User: The target is bacterial purine nucleoside phosphorylase.

Target sequence: MNKKSKAFKYFSLKLAEQANLVHGFFTREGGVSKDLHFQSLNCNLASSDSKKNVITNREIISNNLGFPHNKLITVTQIHSNRTITIKEGNEHIKHPEADALVTNLPGILLGIKTADCVPILFFDSKKQIVAAAHAGWKGAISGIADNTVAAMQNLGADISDIICVIGPCIQQASYEVDESFYNNFIIDNPSNRKFFIDSKQADHYMFDLPAYCVERLKIMGIQHIDNLGRDTYSNPEFFSYRRATHEKSFNKEGKVEYGTQLSVVGIQP

Starting nanobody: QLQLVESGGGLVQAGGSMRLSCAASRNIFDDDMGWHRQAPGKQRELVAKIFFRYIKYADSVKGRFTISRDNTKNTVYLQMNSLKVEDTAVYYCAARKFDGELEYWGQGTQVTVSS

Backbone model:
């Protein structure tokens, strides 16, 4: 079996059993990009990768899930808490600045990109509402998960019916942060201390970003949370910003050169 | 690579005010930004730091100095009020990533407080 010619994805059993729902947390494998930093399923339109390659990779993903490539909607992610709701009339919006997407339209595939940040997929089966959120630490502390749930509620979702899935992201064992980072979370809420353990390096900590996101969802009243627990840093089948930084994968301008995987969710027409 | 350029230093009378600026060659969104100073014959010391919503001041400058940032201009400021002769030093802008070893420093700007 030639795995390099076939896109691979992780999925949640909780979402997979839902009628008319498709979803996936794709890895870096099974695309057309050839550059070492981007091989092979890079989905980042803002990267230095060939735009033709990124578009083809996105088409591979949408086709894998049975959606036309022009029905995949993504955002220009800015590490904010901003959400965009896709309704009749704006389904052709091109890459608005936001970090989450919400829709009740069948036939729309929502996508968010990550390389260590937390991808969160949402589904209300009774109201047929889907969402996808990109939660880096800034977005997470600023309430991207909370705002995504609120946007689903504005479409009629019931919190008790929402299923959330935390996809592959950097795990606590790989996410070393410094004292200033830690203090941002402590001044926000002293109870956030529970998401940190001591690092081997003095005045450094290991941060549990996915657990923090789960806590924010639980505070909103979400009762159905699946956490896949896959580490993007230590697993080479994922793109990882932190791993690229440690490997000194820099472009000529000295910026980290990295690709992103795509996580998607949609209601079949 | 990050380049940091300080400006705004000079001579000021005790009790006066001065604002230092640190212009960065790229966005500093994810950086722990700080001002340090080194007086003659002394070791370099932290004056103020800012990372996202967390701000810390040295005890000697609390209530007199204010650090701030303008992310649209990639610039960090140090507003210095009620200046004392003891504030005389070369002031350095520094940037550090929370996830790594990389630390960047400016060339420094002289602040001289005369009595």
């Amino acid at each position: 079996m030639n795995k390099k010619s076939k896109a691979f994805k992780y999925f949640s059993l909780k979402l997979a059993e839902q009628a008319n729902l498709v979803h996936g947390f794709f890895t870096r494998e099974g695309g057309v990009s050839k550059d070492l930093h981007f091989q092979s399923l890079n989905c980042n339109l803002a990267s230095s990768d060939s735009k033709k390659n990124v578009i083809t990779n996105r088409e591979i993903i949408s086709n894998n899930l049975g959606f036309p490539h022009n029905k995949l909607i993504t955002v220009t992610q800015i590490h904010s808490n901003r959400t965009i709701t896709i309704k009749e009339g704006n389904e052709h919006i091109k890459h608005p600045e936001a970090d989450a997407l919400v829709t009740n339209l069948p036939g729309i595939l929502l996508g968010i990109k990550t390389a260590d940040c937390v991808p969160i997929l949402f589904f209300d089966s009774k109201k047929q509402i889907v969402a996808a959120a990109h939660a880096g630490w800034k977005g997470a502390i600023s309430g991207i998960a909370d705002n995504t749930v609120a946007a689903m509620q504005n479409l009629g979702a019931d919190i008790s019916d929402i299923i959330c899935v935390i996809g592959p992201c950097i795990q606590q064992a790989s996410y070393e942060v410094d004292e200033s980072f830690y203090n941002n979370f402590i001044i926000d809420n002293p109870s956030n201390r529970k998401f940190f353990i001591d690092s081997k390096q003095a005045d450094h900590y290991m941060f549990d970003l996915p657990a923090y996101c789960v806590e924010r969802l639980k505070i909103m009243g979400i009762q159905h949370i699946d956490n896949l627990g896959r580490d993007t840093y230590s697993n080479p089948e994922f793109f990882s910003y932190r791993r690229a930084t440690h490997e000194k994968s820099f472009n000529k301008e000295g910026k980290v050169e990295y690709g992103t995987q795509l996580s998607v969710v949609g209601i079949q027409p | 690579q990050l380049q940091l350029v300080e400006s705004g230093g000079g001579l000021v009378q005790a009790g006066g005010s001065m604002r230092l600026s640190c212009a960065a060659s790229r966005n500093i969104f994810d950086d722990d930004m700080g001002w340090h100073r080194q007086a003659p014959g002394k070791q370099r010391e932290l004056v103020a730091k800012i990372f996202f919503r967390y701000i810390k001041y040295a005890d000697s400058v609390k209530g007199r100095f204010t650090i701030s940032r303008d992310n649209t201009k990639n610039t960090v400021y140090l507003q210095m009020n009620s200046l004392k002769v003891e504030d005389t030093a070369v002031y350095y802008c520094a940037a550090r990533k929370f996830d790594g070893e990389l630390e960047y420093w400016g060339q420094g700007t002289q602040v001289t407080v005369s009595s």

Model: Every structure described here, and every gain, loss or lack of change in binding, is a computational estimate rather than a measurement.

User: Numbering sequentially along each chain, what does Phe52→Tyr do in the nanobody's CDR2?

Model: Phe52 rests against the target's Trp137, Lys138, Ile141 and Asn184. The variant is predicted to bind far worse, so the starting design remains the template. No reliable binding arrangement emerges for it. Tyrosine adds only a hydroxyl, which may be hard to accommodate beside the nonpolar Trp137 and Ile141.

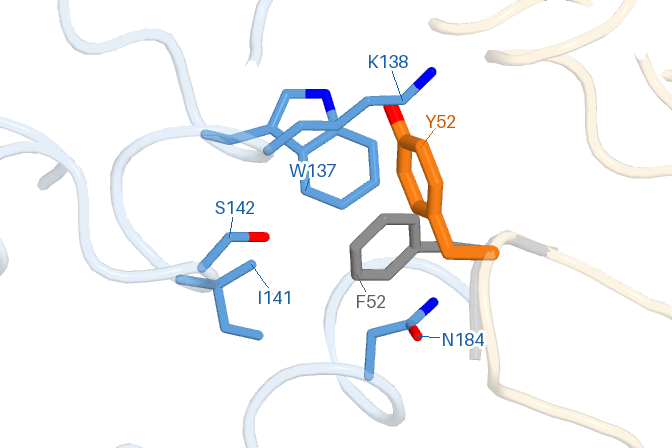
Phe52→Tyr is overlaid on the template's pose near target Trp137, Lys138, Ile141 and Asn184, with the old side chain gray, the new one orange and target residues blue. Only one of the repeated predictions is pictured each time, with dashes for its possible hydrogen bonds; the text counts only contacts that most of the models share.

User: What about Lys49→Gln, also in CDR2?

Model: Lys49 hydrogen-bonds to the target's Ser180. Predicted affinity falls sharply, and the swap is dropped. The variant cannot be placed on the target with confidence. Glutamine is shorter and uncharged, so lost reach or lost positive charge could be responsible.

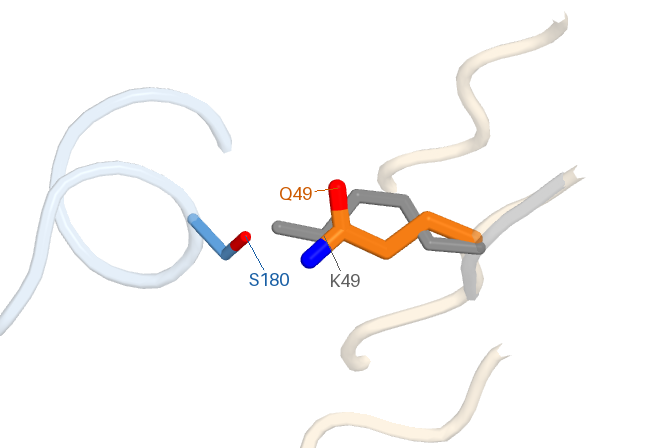
Lys49→Gln is overlaid on the template's pose beside target Ser180.

User: How does Asp32→Phe in CDR1 fare?

Model: Asp32 hydrogen-bonds to the target's Ser180 but also sits near its Asp178, another negative charge. This variant underperforms badly in silico and is set aside. Its position on the target is uncertain. Phenylalanine removes the repulsion, but a bulky ring with no polar groups probably suits this polar spot poorly.

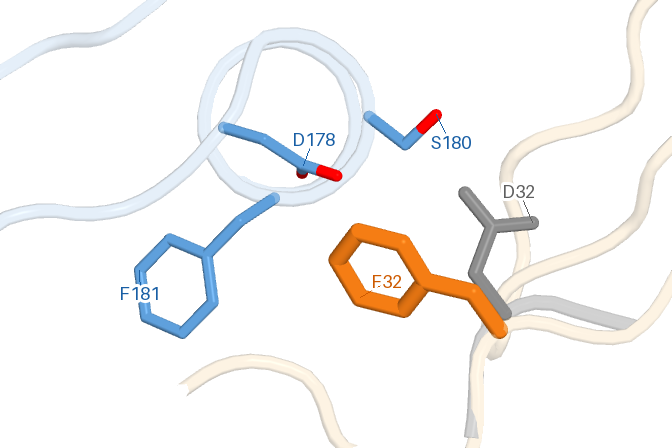
Asp32→Phe is shown with target Asp178, Ser180 and Phe181.

User: And Phe98→Glu in CDR3?

Model: Phe98 lies against the target's Tyr175, Val177 and Phe181, and shares a backbone-to-backbone hydrogen bond with its Asp178. The predicted effect is about neutral, so the template stays as it is.

Glu98 keeps that backbone bond and still touches Tyr175 and Phe181. It adds hydrogen bonds to target Trp137 and Tyr175 and a salt bridge to target Arg242. These polar gains may roughly offset the loss of the ring's nonpolar packing.

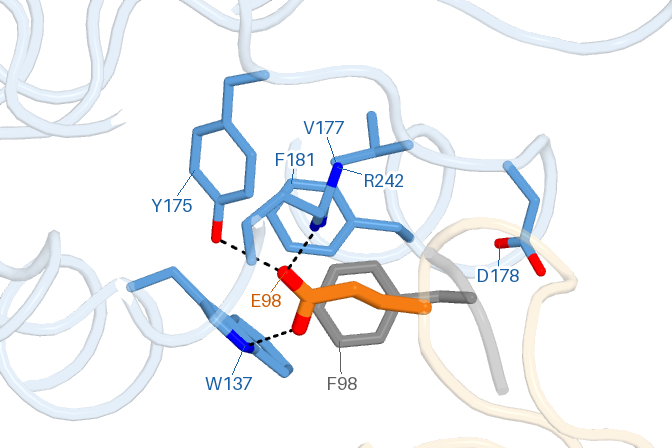
Phe98→Glu is shown among target Trp137, Tyr175, Val177, Asp178, Phe181 and Arg242.

User: What happens with Asp32→Arg?

Model: The template's Asp32 still bonds to target Ser180 while facing the like charge of target Asp178. The swap is predicted to strengthen binding, and this variant becomes the template.

Arg32 forms a salt bridge with Asp178, so the likely benefit is that repulsion turns into attraction. Other contacts shift too. The binder's Phe98 now touches target Glu176 and His204, but gives up Phe181 and its backbone bond to Asp178. The binder's Lys49 loses its bond to Ser180, which suggests that this bond alone does not explain the Lys49→Gln result.

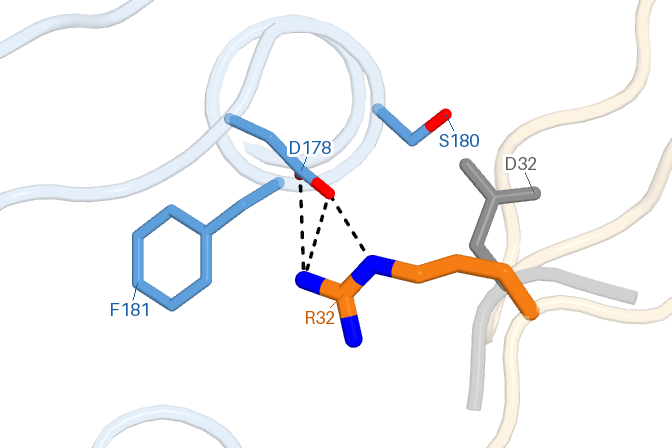
Asp32→Arg is shown with target Asp178, Ser180 and Phe181.

User: With Arg32 in place, what does Phe51→Ile do?

Model: Phe51, in CDR2, nestles against the target's Trp137, Ser180 and Phe181, and makes a backbone hydrogen bond to its Asn184. The predicted effect is strongly negative, so Phe51 stays. The variant has no dependable modelled fit. Isoleucine is also hydrophobic, but its smaller, branched shape probably cannot replace a flat ring against these aromatic neighbours.

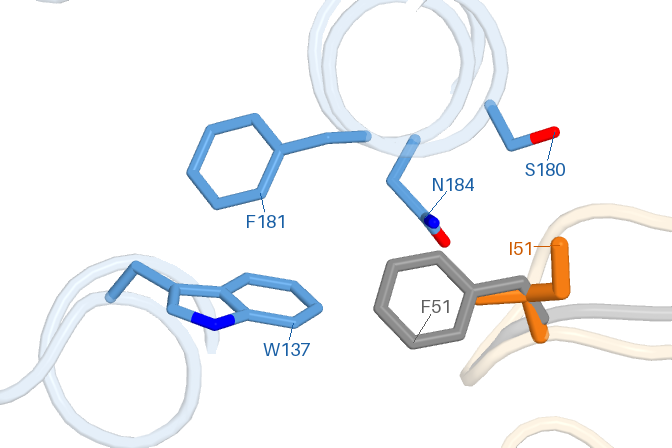
Phe51→Ile is shown against target Trp137, Ser180, Phe181 and Asn184.

User: What about Tyr54→Lys in the same loop?

Model: Tyr54 lies along the target's helical residues Ser180, Asn183, Asn184 and Ile187, with a hydrogen bond to Asn183 and a backbone one to Asn184. The swap is predicted to weaken binding greatly and is not kept. Where the variant would sit is unclear. A flexible, charged chain is probably a poor substitute for a broad ring covering the helix.

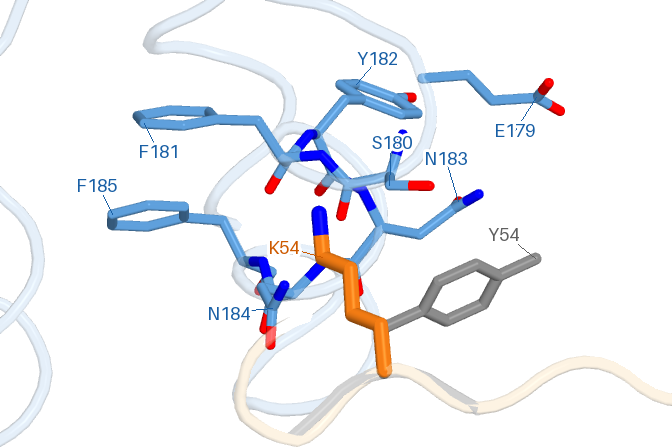
Tyr54→Lys is overlaid on the template's pose near target Ser180, Asn183 and Asn184.

User: How does the neighbouring Arg53→Leu compare with the template?

Model: Arg53 hydrogen-bonds to the target's Ser142 and has a backbone bond to its Asn184. Predicted affinity falls steeply, leaving the template unchanged.

Leu53 retains only the backbone bond. The binder's Tyr54 also loses its bond to target Asn183 and its packing against Asn184, while the binder's Phe98 parts from target Glu176. The cost may reflect this wider loosening as well as leucine's inability to bond with Ser142.

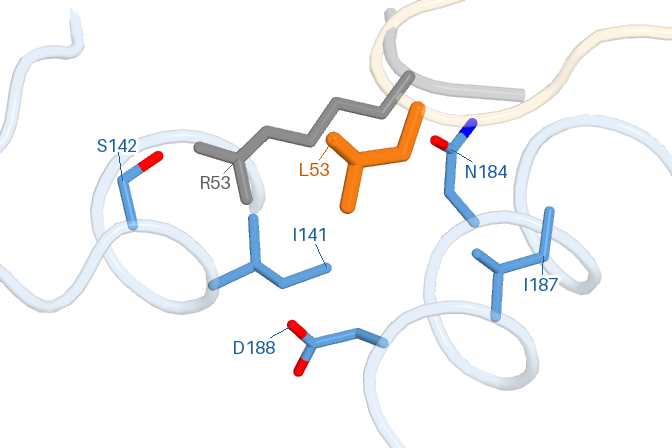
Arg53→Leu is shown with target Ile141, Ser142, Asn184, Ile187 and Asp188.

User: What does Phe51→Trp give?

Model: Phe51 is the ring that meets target Trp137, Ser180 and Phe181. In silico, the variant underperforms the template by a wide margin and is discarded. No trustworthy arrangement is found for it. Since isoleucine and tryptophan both fare poorly, the site seems to favor phenylalanine's particular size and shape.

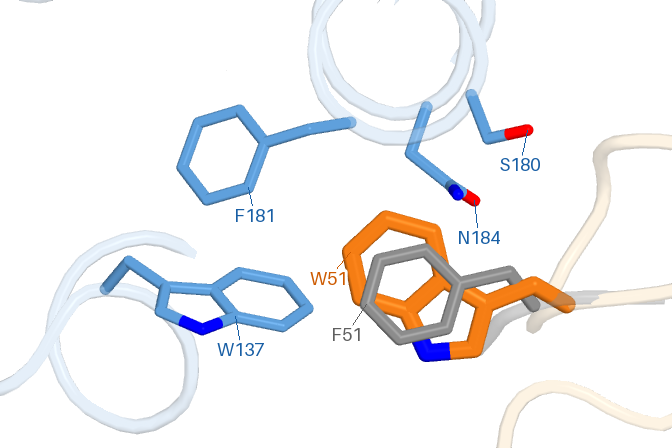
Phe51→Trp is shown against target Trp137, Ser180, Phe181 and Asn184.

User: And Tyr54→His?

Model: Tyr54 covers target Ser180, Asn183, Asn184 and Ile187, and hydrogen-bonds to Asn183. With histidine the nanobody is predicted to bind much worse, so tyrosine stays. The new contacts are too uncertain to describe. A smaller, more polar ring may cover the helix less well.

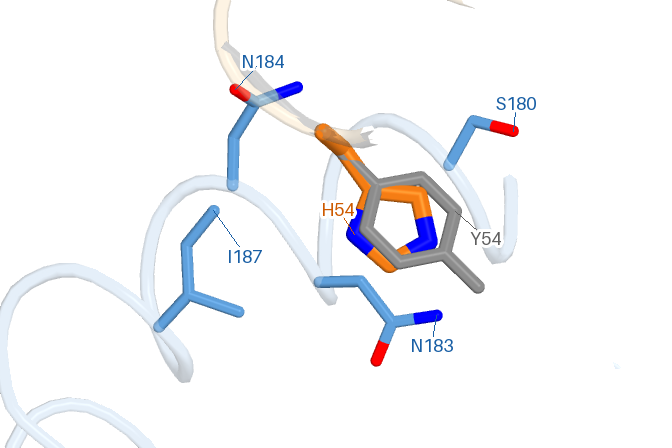
Tyr54→His is overlaid on the template's pose beside target Ser180, Asn183, Asn184 and Ile187.

User: What does Phe98→Glu do on the template carrying Arg32?

Model: Here Phe98 touches the target's Glu176, Val177, Asp178, His204 and Arg242. The variant outperforms the template in silico and replaces it, carrying both Arg32 and Glu98 forward.

Glu98 forms a salt bridge with Arg242, rests against Val177 and Asp178, and hydrogen-bonds to the Asp178 backbone, though it also comes near that residue's negative charge. The same swap is neutral alongside Asp32, so its benefit depends on the background. Arg32 plausibly eases the crowding of negative charges or shifts how CDR3 sits.

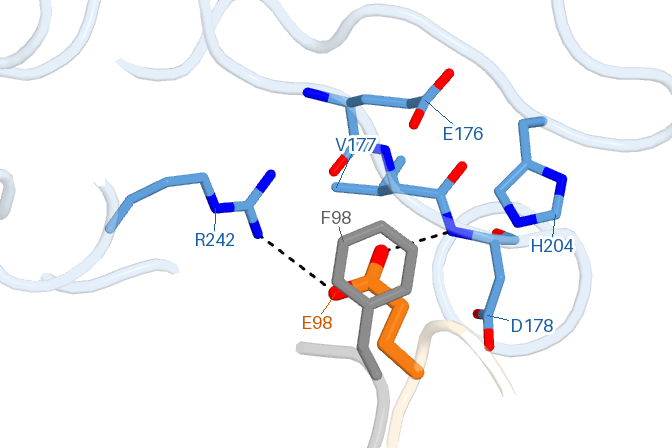
Phe98→Glu is shown among target Glu176, Val177, Asp178, His204 and Arg242.

User: How does Tyr54→Phe fare on this template?

Model: Tyr54 now contacts target Ser180, Asn183 and Asn184 and keeps its backbone bond to Asn184, but shows no hydrogen bond to Asn183. The swap has a large negative predicted effect and is not adopted.

Phe54 keeps the backbone bond and lies against Ser180, Asn183 and target Ile187, no longer packing against Asn184. The binder's Asp99 also moves clear of the like-charged target Glu176. These modest changes do not explain so large a drop, although the result suggests that the hydroxyl matters.

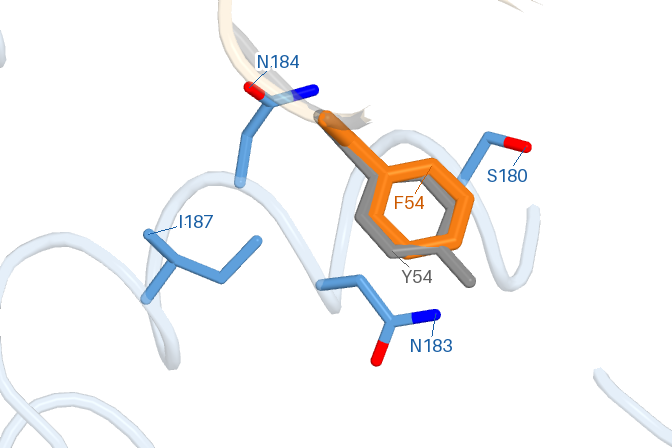
Tyr54→Phe is shown with target Ser180, Asn183, Asn184 and Ile187.

User: What about Phe52→Trp?

Model: Phe52 still sits against target Trp137, Lys138, Ile141 and Asn184. Predicted affinity holds about level, and the template keeps phenylalanine.

Trp52 retains those contacts except Ile141. Elsewhere, the binder's Arg53 loses its bond to target Ser142, and its Asp99 is no longer near target Glu176. A larger ring is apparently tolerated, which points to the hydroxyl, more than size, as tyrosine's problem here. The Ser142 bond also seems dispensable in this setting.

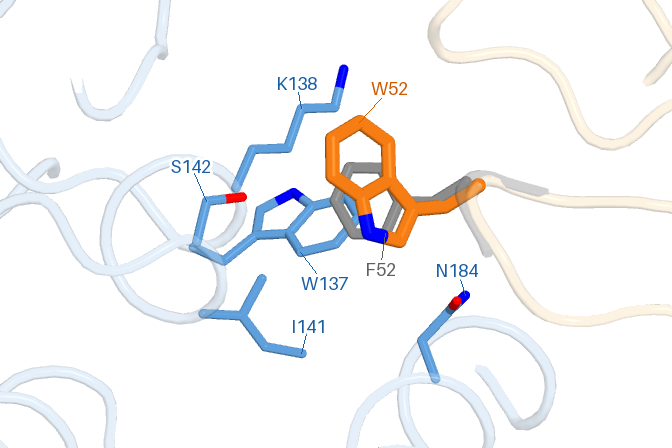
Phe52→Trp is shown with target Trp137, Lys138, Ile141, Ser142 and Asn184.

User: What does Glu101→Trp in CDR3 do?

Model: Glu101 makes no consistent contact with the target. The variant is predicted to bind about equally well, and the template is retained. Trp101 finds no lasting partner either, probably because this position lies outside the interface.

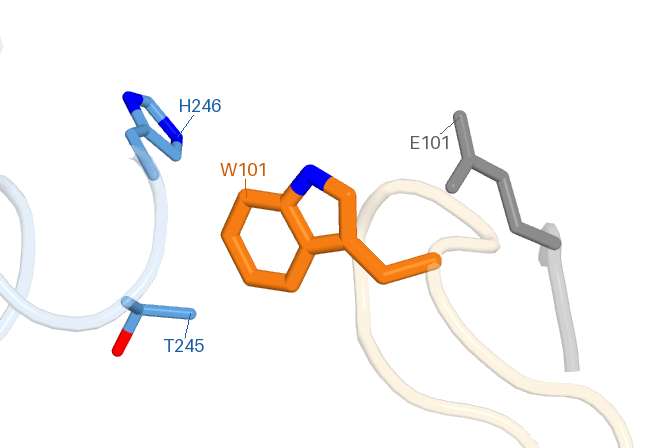
Glu101→Trp is shown with target Thr245 and His246.

User: Which design is best overall?

Model: The template with Asp32→Arg and Phe98→Glu comes out on top. It is predicted to bind far better than the starting nanobody, with moderate confidence in the modelled interface.

Its sequence: QLQLVESGGGLVQAGGSMRLSCAASRNIFDDRMGWHRQAPGKQRELVAKIFFRYIKYADSVKGRFTISRDNTKNTVYLQMNSLKVEDTAVYYCAARKEDGELEYWGQGTQVTVSS

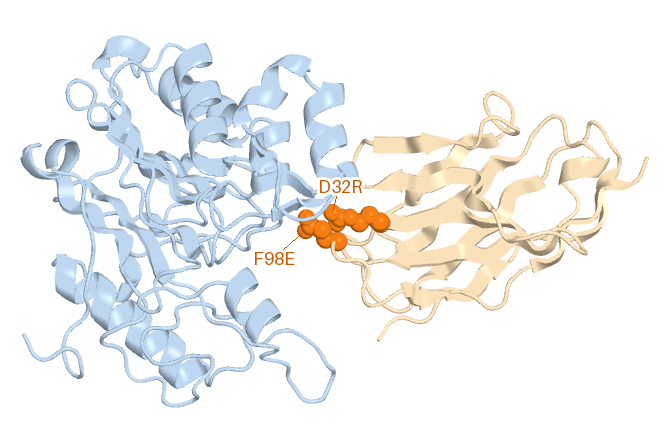
The whole final complex shows the target in pale blue and the binder in pale orange, with the changed side chains, Arg32 and Glu98, as orange spheres.

User: What does this target want from a binder?

Model: The predictions favor an aromatic CDR2 flanked by complementary charges. On the binder, they favor phenylalanine at 51 against target Trp137 and Phe181, phenylalanine or tryptophan at 52 against target Trp137 and Lys138, and tyrosine at 54 along the helix. Arginine is preferred to leucine at 53, and the loop's backbone bonds to target Asn184.

Around that core, the binder's Arg32 and Arg96 pair with target Asp178, its Asp30 with target Lys138, and its Glu98 with target Arg242. Positions 30 and 96 are untested, and Glu98 brings a predicted gain only once Arg32 is present.

The predictions argue against an acid or phenylalanine at binder position 32, glutamine at 49, isoleucine or tryptophan at 51, and lysine or histidine at 54. Even adding a hydroxyl at 52 or removing one at 54 is predicted to weaken binding greatly.